User: The target is a cupin domain-containing protein from Microbispora: MTANAPTLTRTRLADIAHALATSPDEWIQRVRLSTDGRWYERLHSDDDHEIWLISWLPGQSTGFHDHGGSRGAFAVALGTLREHDVTVERDLHAGDAREFGPDYVHEVRNVSTAPAVSVHVYSPPLSTMSRYDLTDGRLTKVAEEGAEQW

The starting design is a 64-residue minibinder: MEIKAIAWFFKDPNDGKYKAIIQYKDEDEPLFESNLPLDEEEIRKKIKELKKKYGDKVIIIEDI

Modelled complex:
């Protein structure tokens, strides 16, 4: 019998993301901006979770994607992000956090006129990520990436 | 045209004061120029300096 590595709960992931997002000393000297797409940096990785810091110039987005079976959470540290899943969109402001299960597909985008910063936590650490097109309420997988590409 | 610098002036949520992150493309590592408080005069002077040096090759973000 094979057991998965220990995973953290969605609530725990959200608490981690929120704590870091609301502690600017933990990210403010590390964060950068990139005109060639979102800037991102892994802050932490161990057997049960990983943490990413991401910045977003206006208009930058993830596109629709999954998380390869990992649970996740993210919190906005600065600015505003819009999250769009198959059925709903919502705006998230500094201090707001979201958590989601292993099958979640969403797009995150900076629709504002100023940069945004967010903290993302996954358990287990990301191994794969599929990309999707959303057309007429239907998701179609269009690509898959492995962790070696990050 | 190739961008040579990005300057982000923002309100630091830690202390509510204005700060800047200024990144120069032609450096091996981006320079983080200020985690110290800035006042309005210092911000204006720095923006003028950057525009004089880089013209349209600098991105100025006044997130304040």
């Amino acid at each position: 019998m094979t057991a998965n590595a220990p995973t953290l709960t969605r609530t725990r992931l959200a608490d981690i993301a929120h704590a870091l997002a609301t502690s600017p000393d933990e990210w403010i000297q590390r964060v950068r901006l990139s005109t060639d797409g979102r800037w991102y940096e892994r802050l932490h990785s161990d057997d049960d979770h990983e943490i990413w810091l991401i910045s977003w110039l206006p208009g930058q987005s993830t596109g629709f994607h999954d998380h390869g079976g990992s649970r996740g959470a993210f919190a906005v540290a600065l600015g505003t992000l819009r999250e769009h899943d198959v059925t709903v969109e919502r705006d998230l402001h500094a201090g707001d956090a979201r958590e989601f299960g292993p099958d979640y597909v969403h797009e995150v985008r900076n629709v504002s006129t100023a940069p945004a910063v967010s903290v993302h936590v996954y358990s287990p650490p990301l191994s794969t990520m599929s990309r999707y097109d959303l057309t007429d309420g239907r998701l179609t997988k269009v690509a898959e990436e492995g962790a070696e590409q990050w | 045209m190739e961008i040579k610098a990005i300057a982000w002036f923002f309100k630091d949520p830690n202390d509510g004061k204005y700060k800047a992150i200024i990144q120069y493309k032609d450096e091996d590592e981006p320079l983080f120029e200020s985690n110290l408080p800035l006042d309005e005069e210092e911000i204006r002077k720095k923006i003028k300096e950057l525009k004089k040096k880089y013209g349209d090759k600098v991105i100025i973000i006044e997130d304040i």

Advisor: All structures and effects discussed here come from computation, not from experiment.

User: The first round makes the binder substitutions W8L and E27D. Trp8, on strand 1, rests against target Leu33, Leu78, Pro115 and Val117, while loop residue Glu27 has no lasting contact. Is the variant predicted to bind better or worse than the start?

Advisor: Far worse, with no reliable bound arrangement. Leucine may be too small for that hydrophobic patch, though the two substitutions are not tested separately.

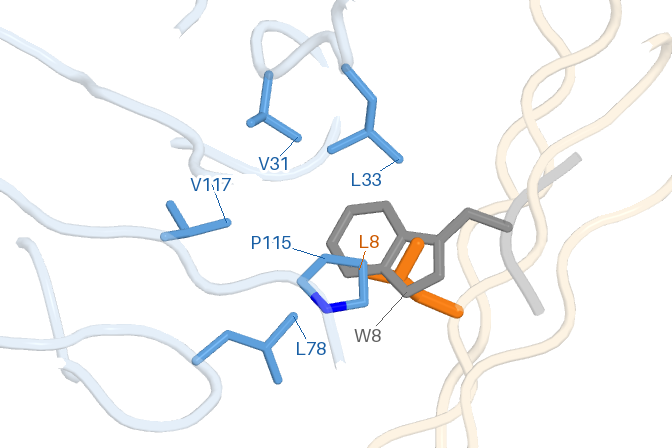
W8L, with the old side chain gray, the new one orange, and target Val31, Leu33, Leu78, Pro115 and Val117 blue. In every panel, a dashed line is a polar contact in that particular model; only those that persist from model to model count as bonds in the text.

User: Next, W8L comes with Y18L, at a strand 2 position with no steady target contact. Does the modelled binder become less sticky?

Advisor: Yes, much less, and it cannot be placed with confidence. Since neither Glu27 nor Tyr18 of the binder holds the target, losing the tryptophan is the likeliest common cause.

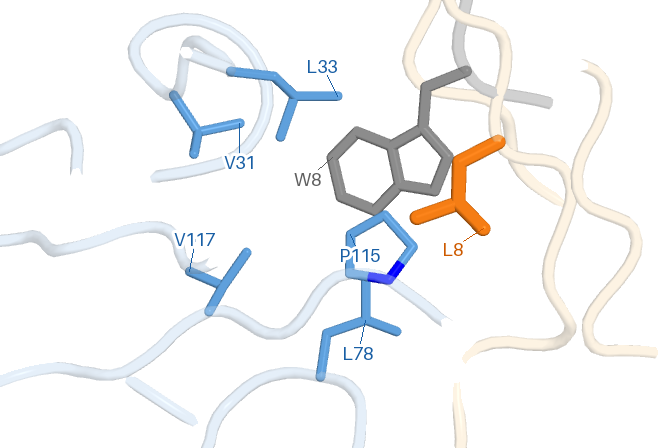
W8L beside target Leu33, Leu78, Pro115 and Val117.

User: Binder Phe10, on strand 1, touches target Ile28 and Leu78, and binder Asp63, on strand 4, meets target Ala114. Do F10M and D63E weaken or strengthen predicted binding?

Advisor: They weaken it sharply, leaving no dependable complex. Flexible methionine may be a poor replacement for a flat ring, but the longer acid could also matter.

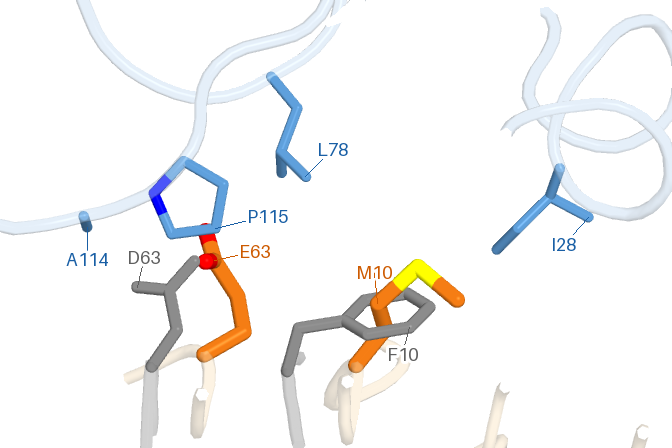
F10M and D63E with target Ile28, Leu78, Ala114 and Pro115.

User: W8D and N14I replace the tryptophan and a loop asparagine lying against target Pro24. Should we expect better or worse binding than the current lead?

Advisor: Far worse, and no clear binding mode emerges. Burying a charge in the tryptophan's nonpolar site would probably be costly.

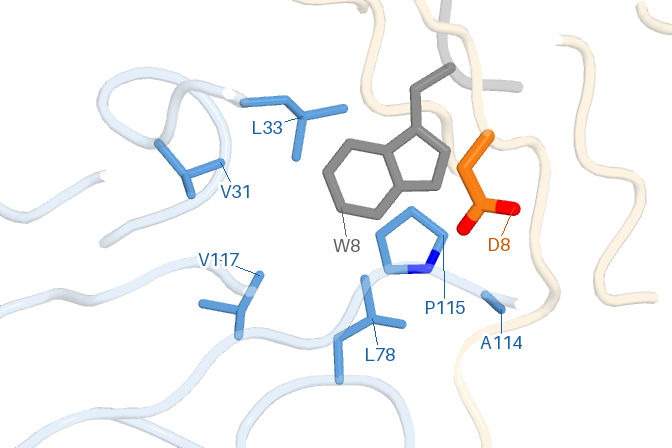
W8D among target Leu33, Leu78, Pro115 and Val117.

User: Binder Asp12, on strand 1, grazes target Pro24, and binder Ile21, on strand 2, brushes target Ile28 and Val31. Is the binder predicted to be less sticky with D12L and I21E?

Advisor: Yes, far less, with its placement uncertain. Such light contacts explain little, though glutamate may be unwelcome beside those hydrophobic side chains.

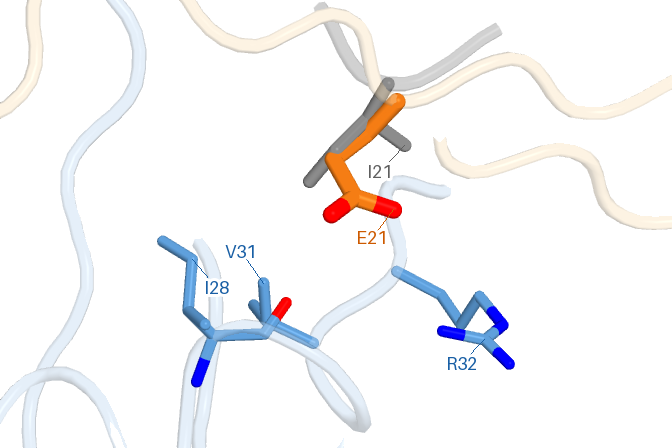
I21E near target Ile28, Val31 and Arg32.

User: On strand 2, binder Gln23 lies against target Arg32 and Leu33 and hydrogen-bonds to the Leu33 backbone. On strand 4, binder Ile61 touches target Pro115. Do Q23A and I61L weaken or strengthen computed binding?

Advisor: They weaken it greatly, and no trustworthy complex forms. Alanine cannot supply that side-chain hydrogen bond, and leucine's different branching may add to the damage.

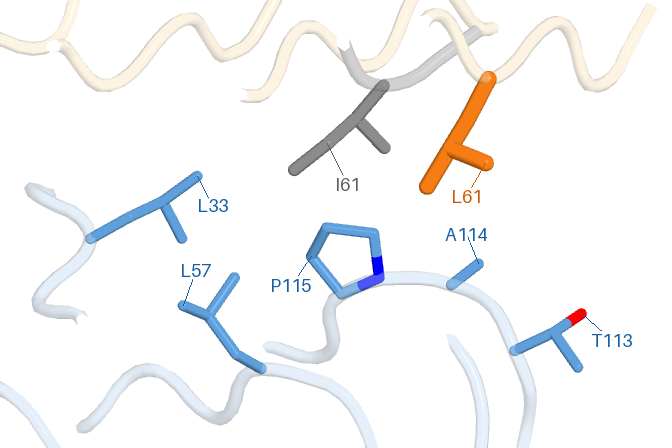
I61L beside target Leu33, Leu57, Ala114 and Pro115.

User: N14H changes the loop residue at target Pro24, and S34V changes a strand 3 serine with no stable contact. Would the modelled variant bind better or worse?

Advisor: Better, so it becomes the current lead and both substitutions carry forward. Binder His14 hydrogen-bonds to the backbone of target Ala21 and Ala77 and nestles against Thr22 and Pro24. Binder Val34 reaches target Gln29, although binder Phe10 loses target Ile28. The polar ring and the added packing may both contribute.

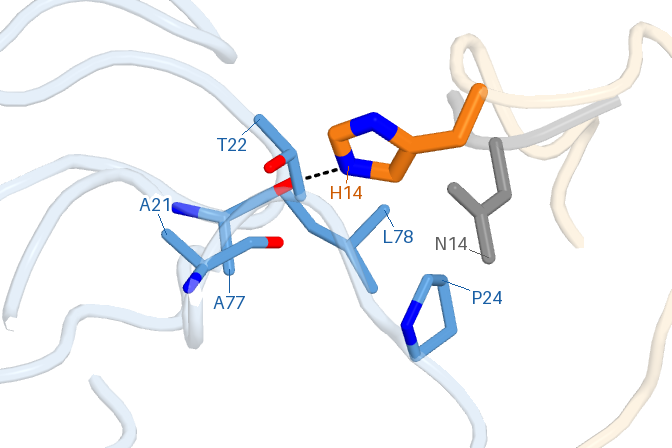
N14H with target Ala21, Thr22, Pro24 and Ala77, the old binder overlaid on the new pose.

User: In this lead, binder Phe10 touches target Leu78, and binder Pro13, in the loop, touches target Leu78 and Ala94. Do F10N and P13S lower the predicted stickiness?

Advisor: Yes, by a lot, with no convincing fit. Both put polar side chains where target Leu78 probably needs nonpolar cover.

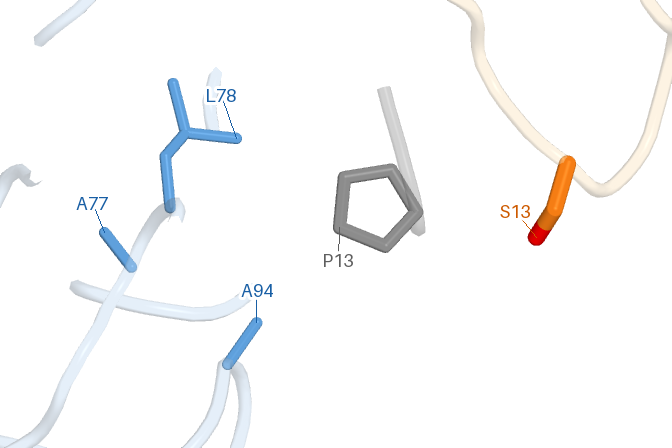
P13S near target Ala77, Leu78 and Ala94, the variant overlaid on the earlier design's pose.

User: W8F and F10Y alter the aromatic residues that share target Leu78. Is binding expected to weaken or strengthen?

Advisor: To weaken severely, with the binder's position unresolved. Being aromatic is apparently not enough: phenylalanine covers less than tryptophan, and tyrosine brings a hydroxyl to a greasy surface.

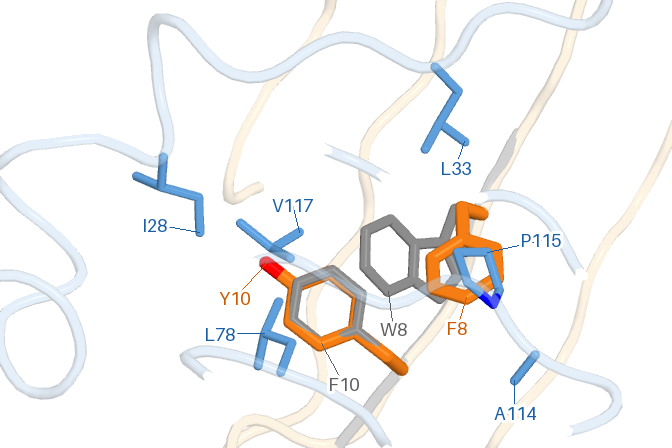
W8F and F10Y with target Ile28, Leu33, Leu78 and Pro115, the variant overlaid on the earlier design's pose.

User: F10L and Q23A remove the ring at target Leu78 and the amide bonded to target Leu33. Is predicted binding better or worse than the current lead's?

Advisor: Far worse, without a credible bound structure. Reduced packing, the missing hydrogen bond or both could be responsible.

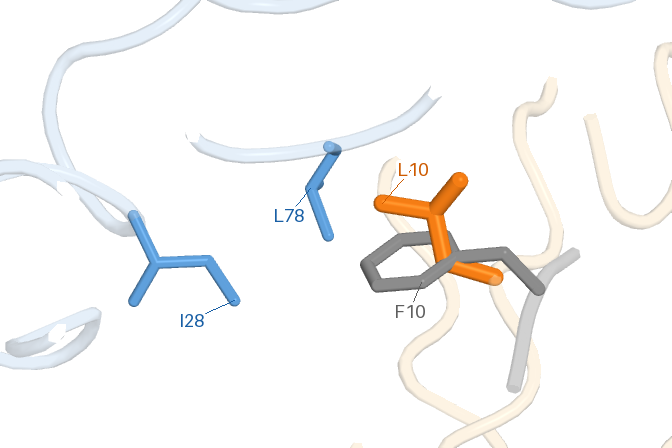
F10L beside target Ile28 and Leu78, the variant overlaid on the earlier design's pose.

User: P13Y replaces the proline at target Leu78 and Ala94, and K19F replaces a strand 2 lysine that just reaches target Ile28. Is the modelled binder less sticky?

Advisor: Yes, less sticky. Binder Phe19 and Phe10 now both meet target Ile28, but binder Tyr13 only skims target Ala94. The binder also loses the His14 bond to target Ala77, the Phe32 contact with target Gln29 and the Asp63 contact with target Ala114. Proline may help hold the loop in its binding shape.

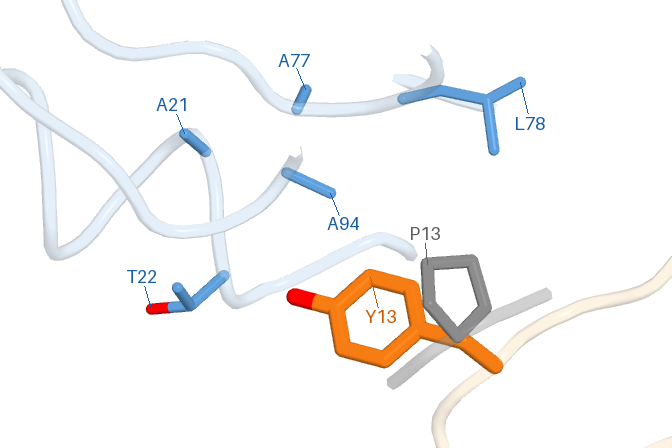
P13Y with target Ala21, Thr22, Ala77, Leu78 and Ala94.

User: P13G changes that same proline, while Q23A removes the amide at target Arg32 and Leu33. Does computed binding weaken or strengthen?

Advisor: It weakens drastically, and no definite orientation is found. Glycine may loosen the loop while alanine gives up a polar anchor.

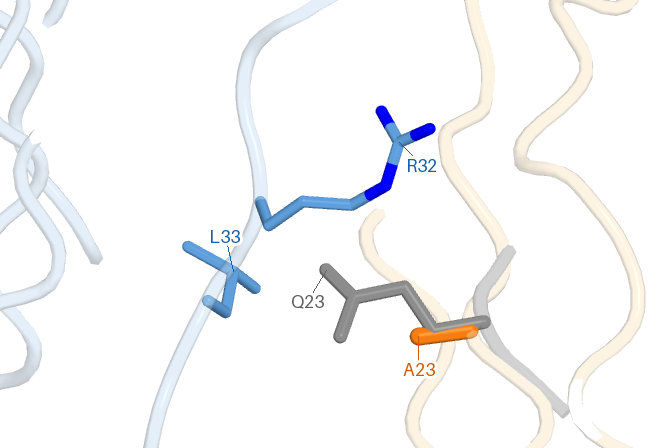
Q23A beside target Arg32 and Leu33, the variant overlaid on the earlier design's pose.

User: Binder Asp12 now lightly touches target Pro24 and Leu78. With D12F, plus Q23L at the glutamine bonded to target Leu33, is the prediction better or worse?

Advisor: Far worse, with no reliable placement. Leucine has roughly glutamine's bulk but lacks its hydrogen-bonding group, a plausible cause, though the new ring could also interfere.

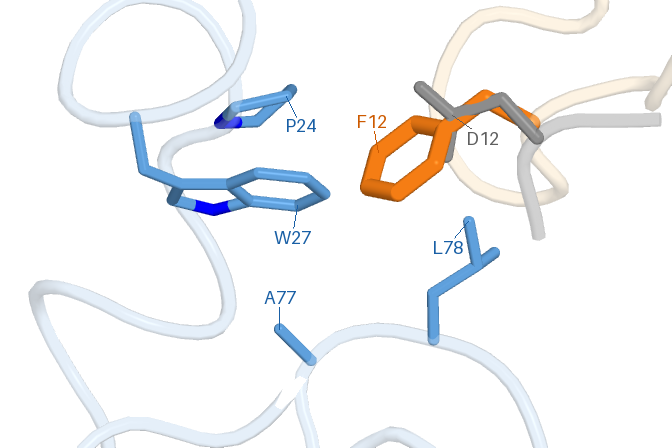
D12F near target Pro24, Trp27, Ala77 and Leu78.

User: W8I and Q23L both change residues that contact target Leu33. Is the binder expected to become less sticky?

Advisor: Yes, much less, and the complex is too uncertain to read. It probably suffers from losing a broad ring and a hydrogen bond together.

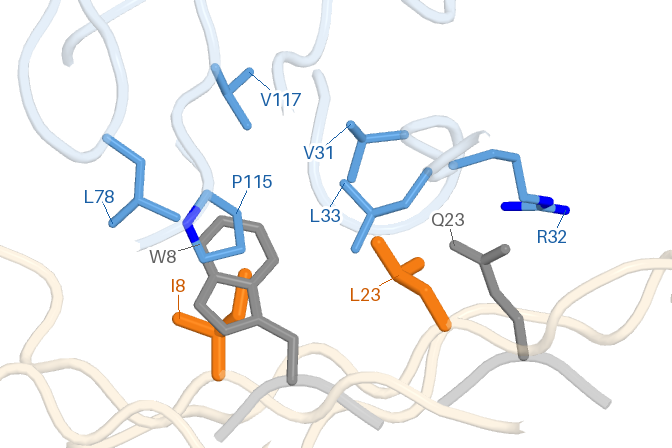
W8I and Q23L with target Arg32, Leu33, Leu78, Pro115 and Val117.

User: W8A takes the tryptophan from its hydrophobic patch, and F32Y alters a strand 3 ring lying against target Gln29 and Arg32. Do they weaken or strengthen predicted binding?

Advisor: They weaken it greatly. Binder Ala8 keeps only target Pro115, and binder Tyr32 has no lasting contact. Binder Ile21 gains target Leu33, but the binder's Pro13, His14 and Val34 let go of target Leu78, Ala77 and Gln29, respectively. Emptying the tryptophan's site may unsettle the wider interface, and the tyrosine could share the blame.

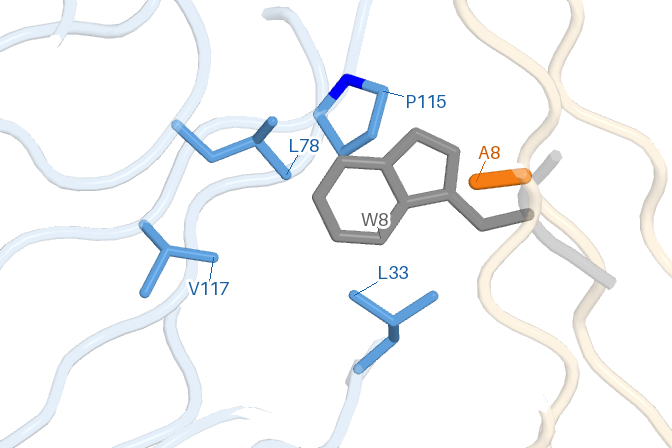
W8A facing target Leu33, Leu78, Pro115 and Val117.

User: F32H changes that ring at target Gln29 and Arg32, and L36Y changes a loop leucine that grazes target Ile28. Would the modelled variant bind better or worse than the current lead?

Advisor: Better, and both substitutions carry forward in the new lead. Binder His32 rests against target Arg32 and hydrogen-bonds to it, while binder Tyr36 covers target Ile28 and hydrogen-bonds to target Asp25. Binder Pro13 loses target Ala94. Rings bearing polar groups seem to suit this mix of charged and nonpolar residues, though neither substitution can be credited alone.

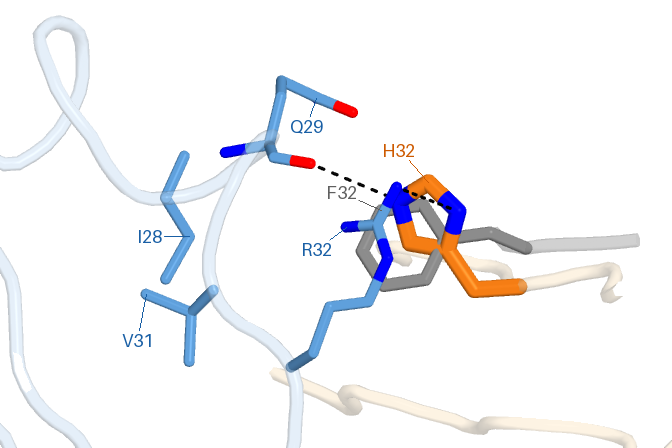
F32H with target Ile28, Gln29, Val31 and Arg32.

User: W8L shrinks the residue on the hydrophobic patch, and H32Y replaces the histidine bonded to target Arg32. Does predicted stickiness drop?

Advisor: Yes, steeply, with no well-defined complex. That fits the earlier tryptophan replacements, and tyrosine may also fail to reproduce the histidine's bond.

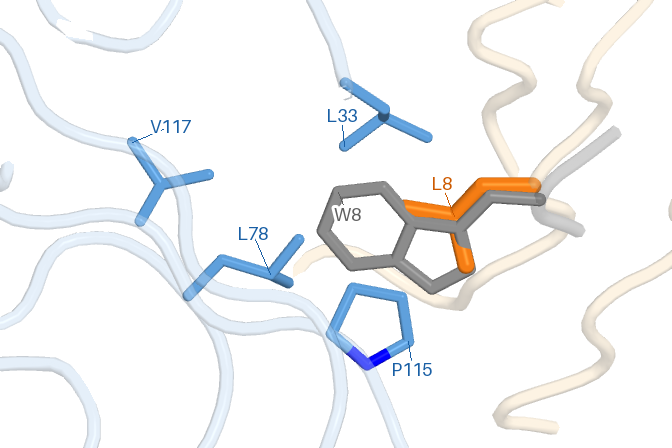
W8L against target Leu33, Leu78, Pro115 and Val117.

User: Binder Phe10 still meets target Leu78, and binder Lys19 now brushes target Pro24. Do F10L and K19E weaken or strengthen computed binding?

Advisor: They weaken it sharply, and the binder shifts. Its Leu10 hardly reaches target Leu78, its Glu19 lies against target Ile28, and its His14 loses the bonds to target Ala21 and Ala77. The phenylalanine may help seat the neighboring loop, but the charge reversal could also drive the move.

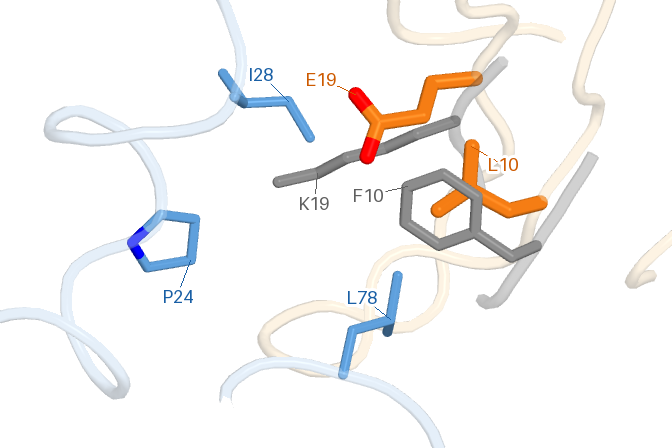
F10L and K19E with target Pro24, Ile28 and Leu78.

User: D12F replaces the aspartate skimming target Pro24 and Leu78. H14F replaces the histidine that bonds to target Ala21 and Ala77 and touches Thr22 and Pro24. Is binding predicted to be better or worse?

Advisor: Worse. Binder Phe12 contacts target Pro24, Trp27 and Leu78, and binder Phe14 contacts target Thr22, Ala94 and Gly95. The added packing apparently does not repay the loss of histidine's hydrogen bonds.

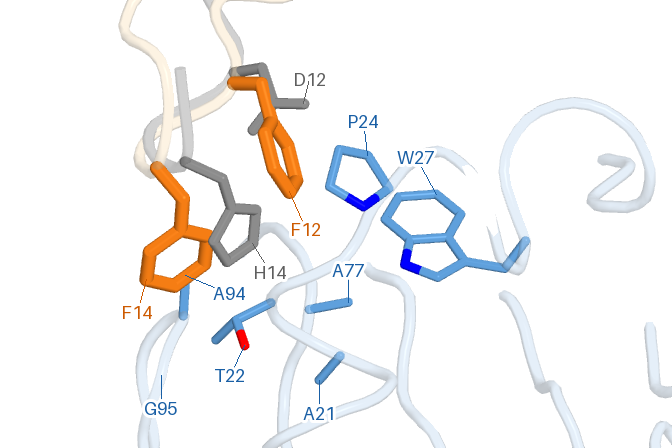
H14F and D12F among target Thr22, Pro24, Trp27, Ala94 and Gly95.

User: Which design is best overall?

Advisor: The one carrying N14H, F32H, S34V and L36Y, which has a confidently modelled interface and is predicted to bind far better than the start: MEIKAIAWFFKDPHDGKYKAIIQYKDEDEPLHEVNYPLDEEEIRKKIKELKKKYGDKVIIIEDI

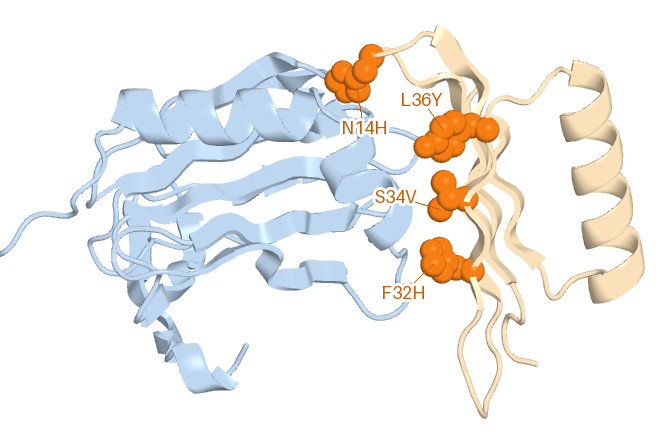
The final complex, with the target pale blue, the binder pale orange and the side chains that differ from the start as orange spheres.

User: What does this target want from a binder?

Advisor: The predictions favor a hydrophobic center with hydrogen bonds around it. Substitutions come in pairs throughout, so each position's preference is an inference.

At the center, they favor binder Trp8 across target Leu33, Leu78, Pro115 and Val117, with binder Phe10 and Pro13 also covering Leu78. Further contact comes from binder Ile6 at target Leu33 and Leu57, binder Ile21 at target Ile28 and Val31, binder Val34 at target Ile28 and Gln29, and binder Ile61 and Asp63 at target Pro115 and Ala114.

Around that, they favor binder side chains that both pack and hydrogen-bond: Gln23 to the backbone of target Leu33, His14 to the backbone of target Ala21 and Ala77, His32 to target Arg32, and Tyr36 to target Asp25.

They disfavor shrinking the binder's Trp8, replacing its Phe10 or Pro13, putting charge against the hydrophobic surface, and trading its Gln23 or His14 for purely nonpolar side chains, even when new packing appears.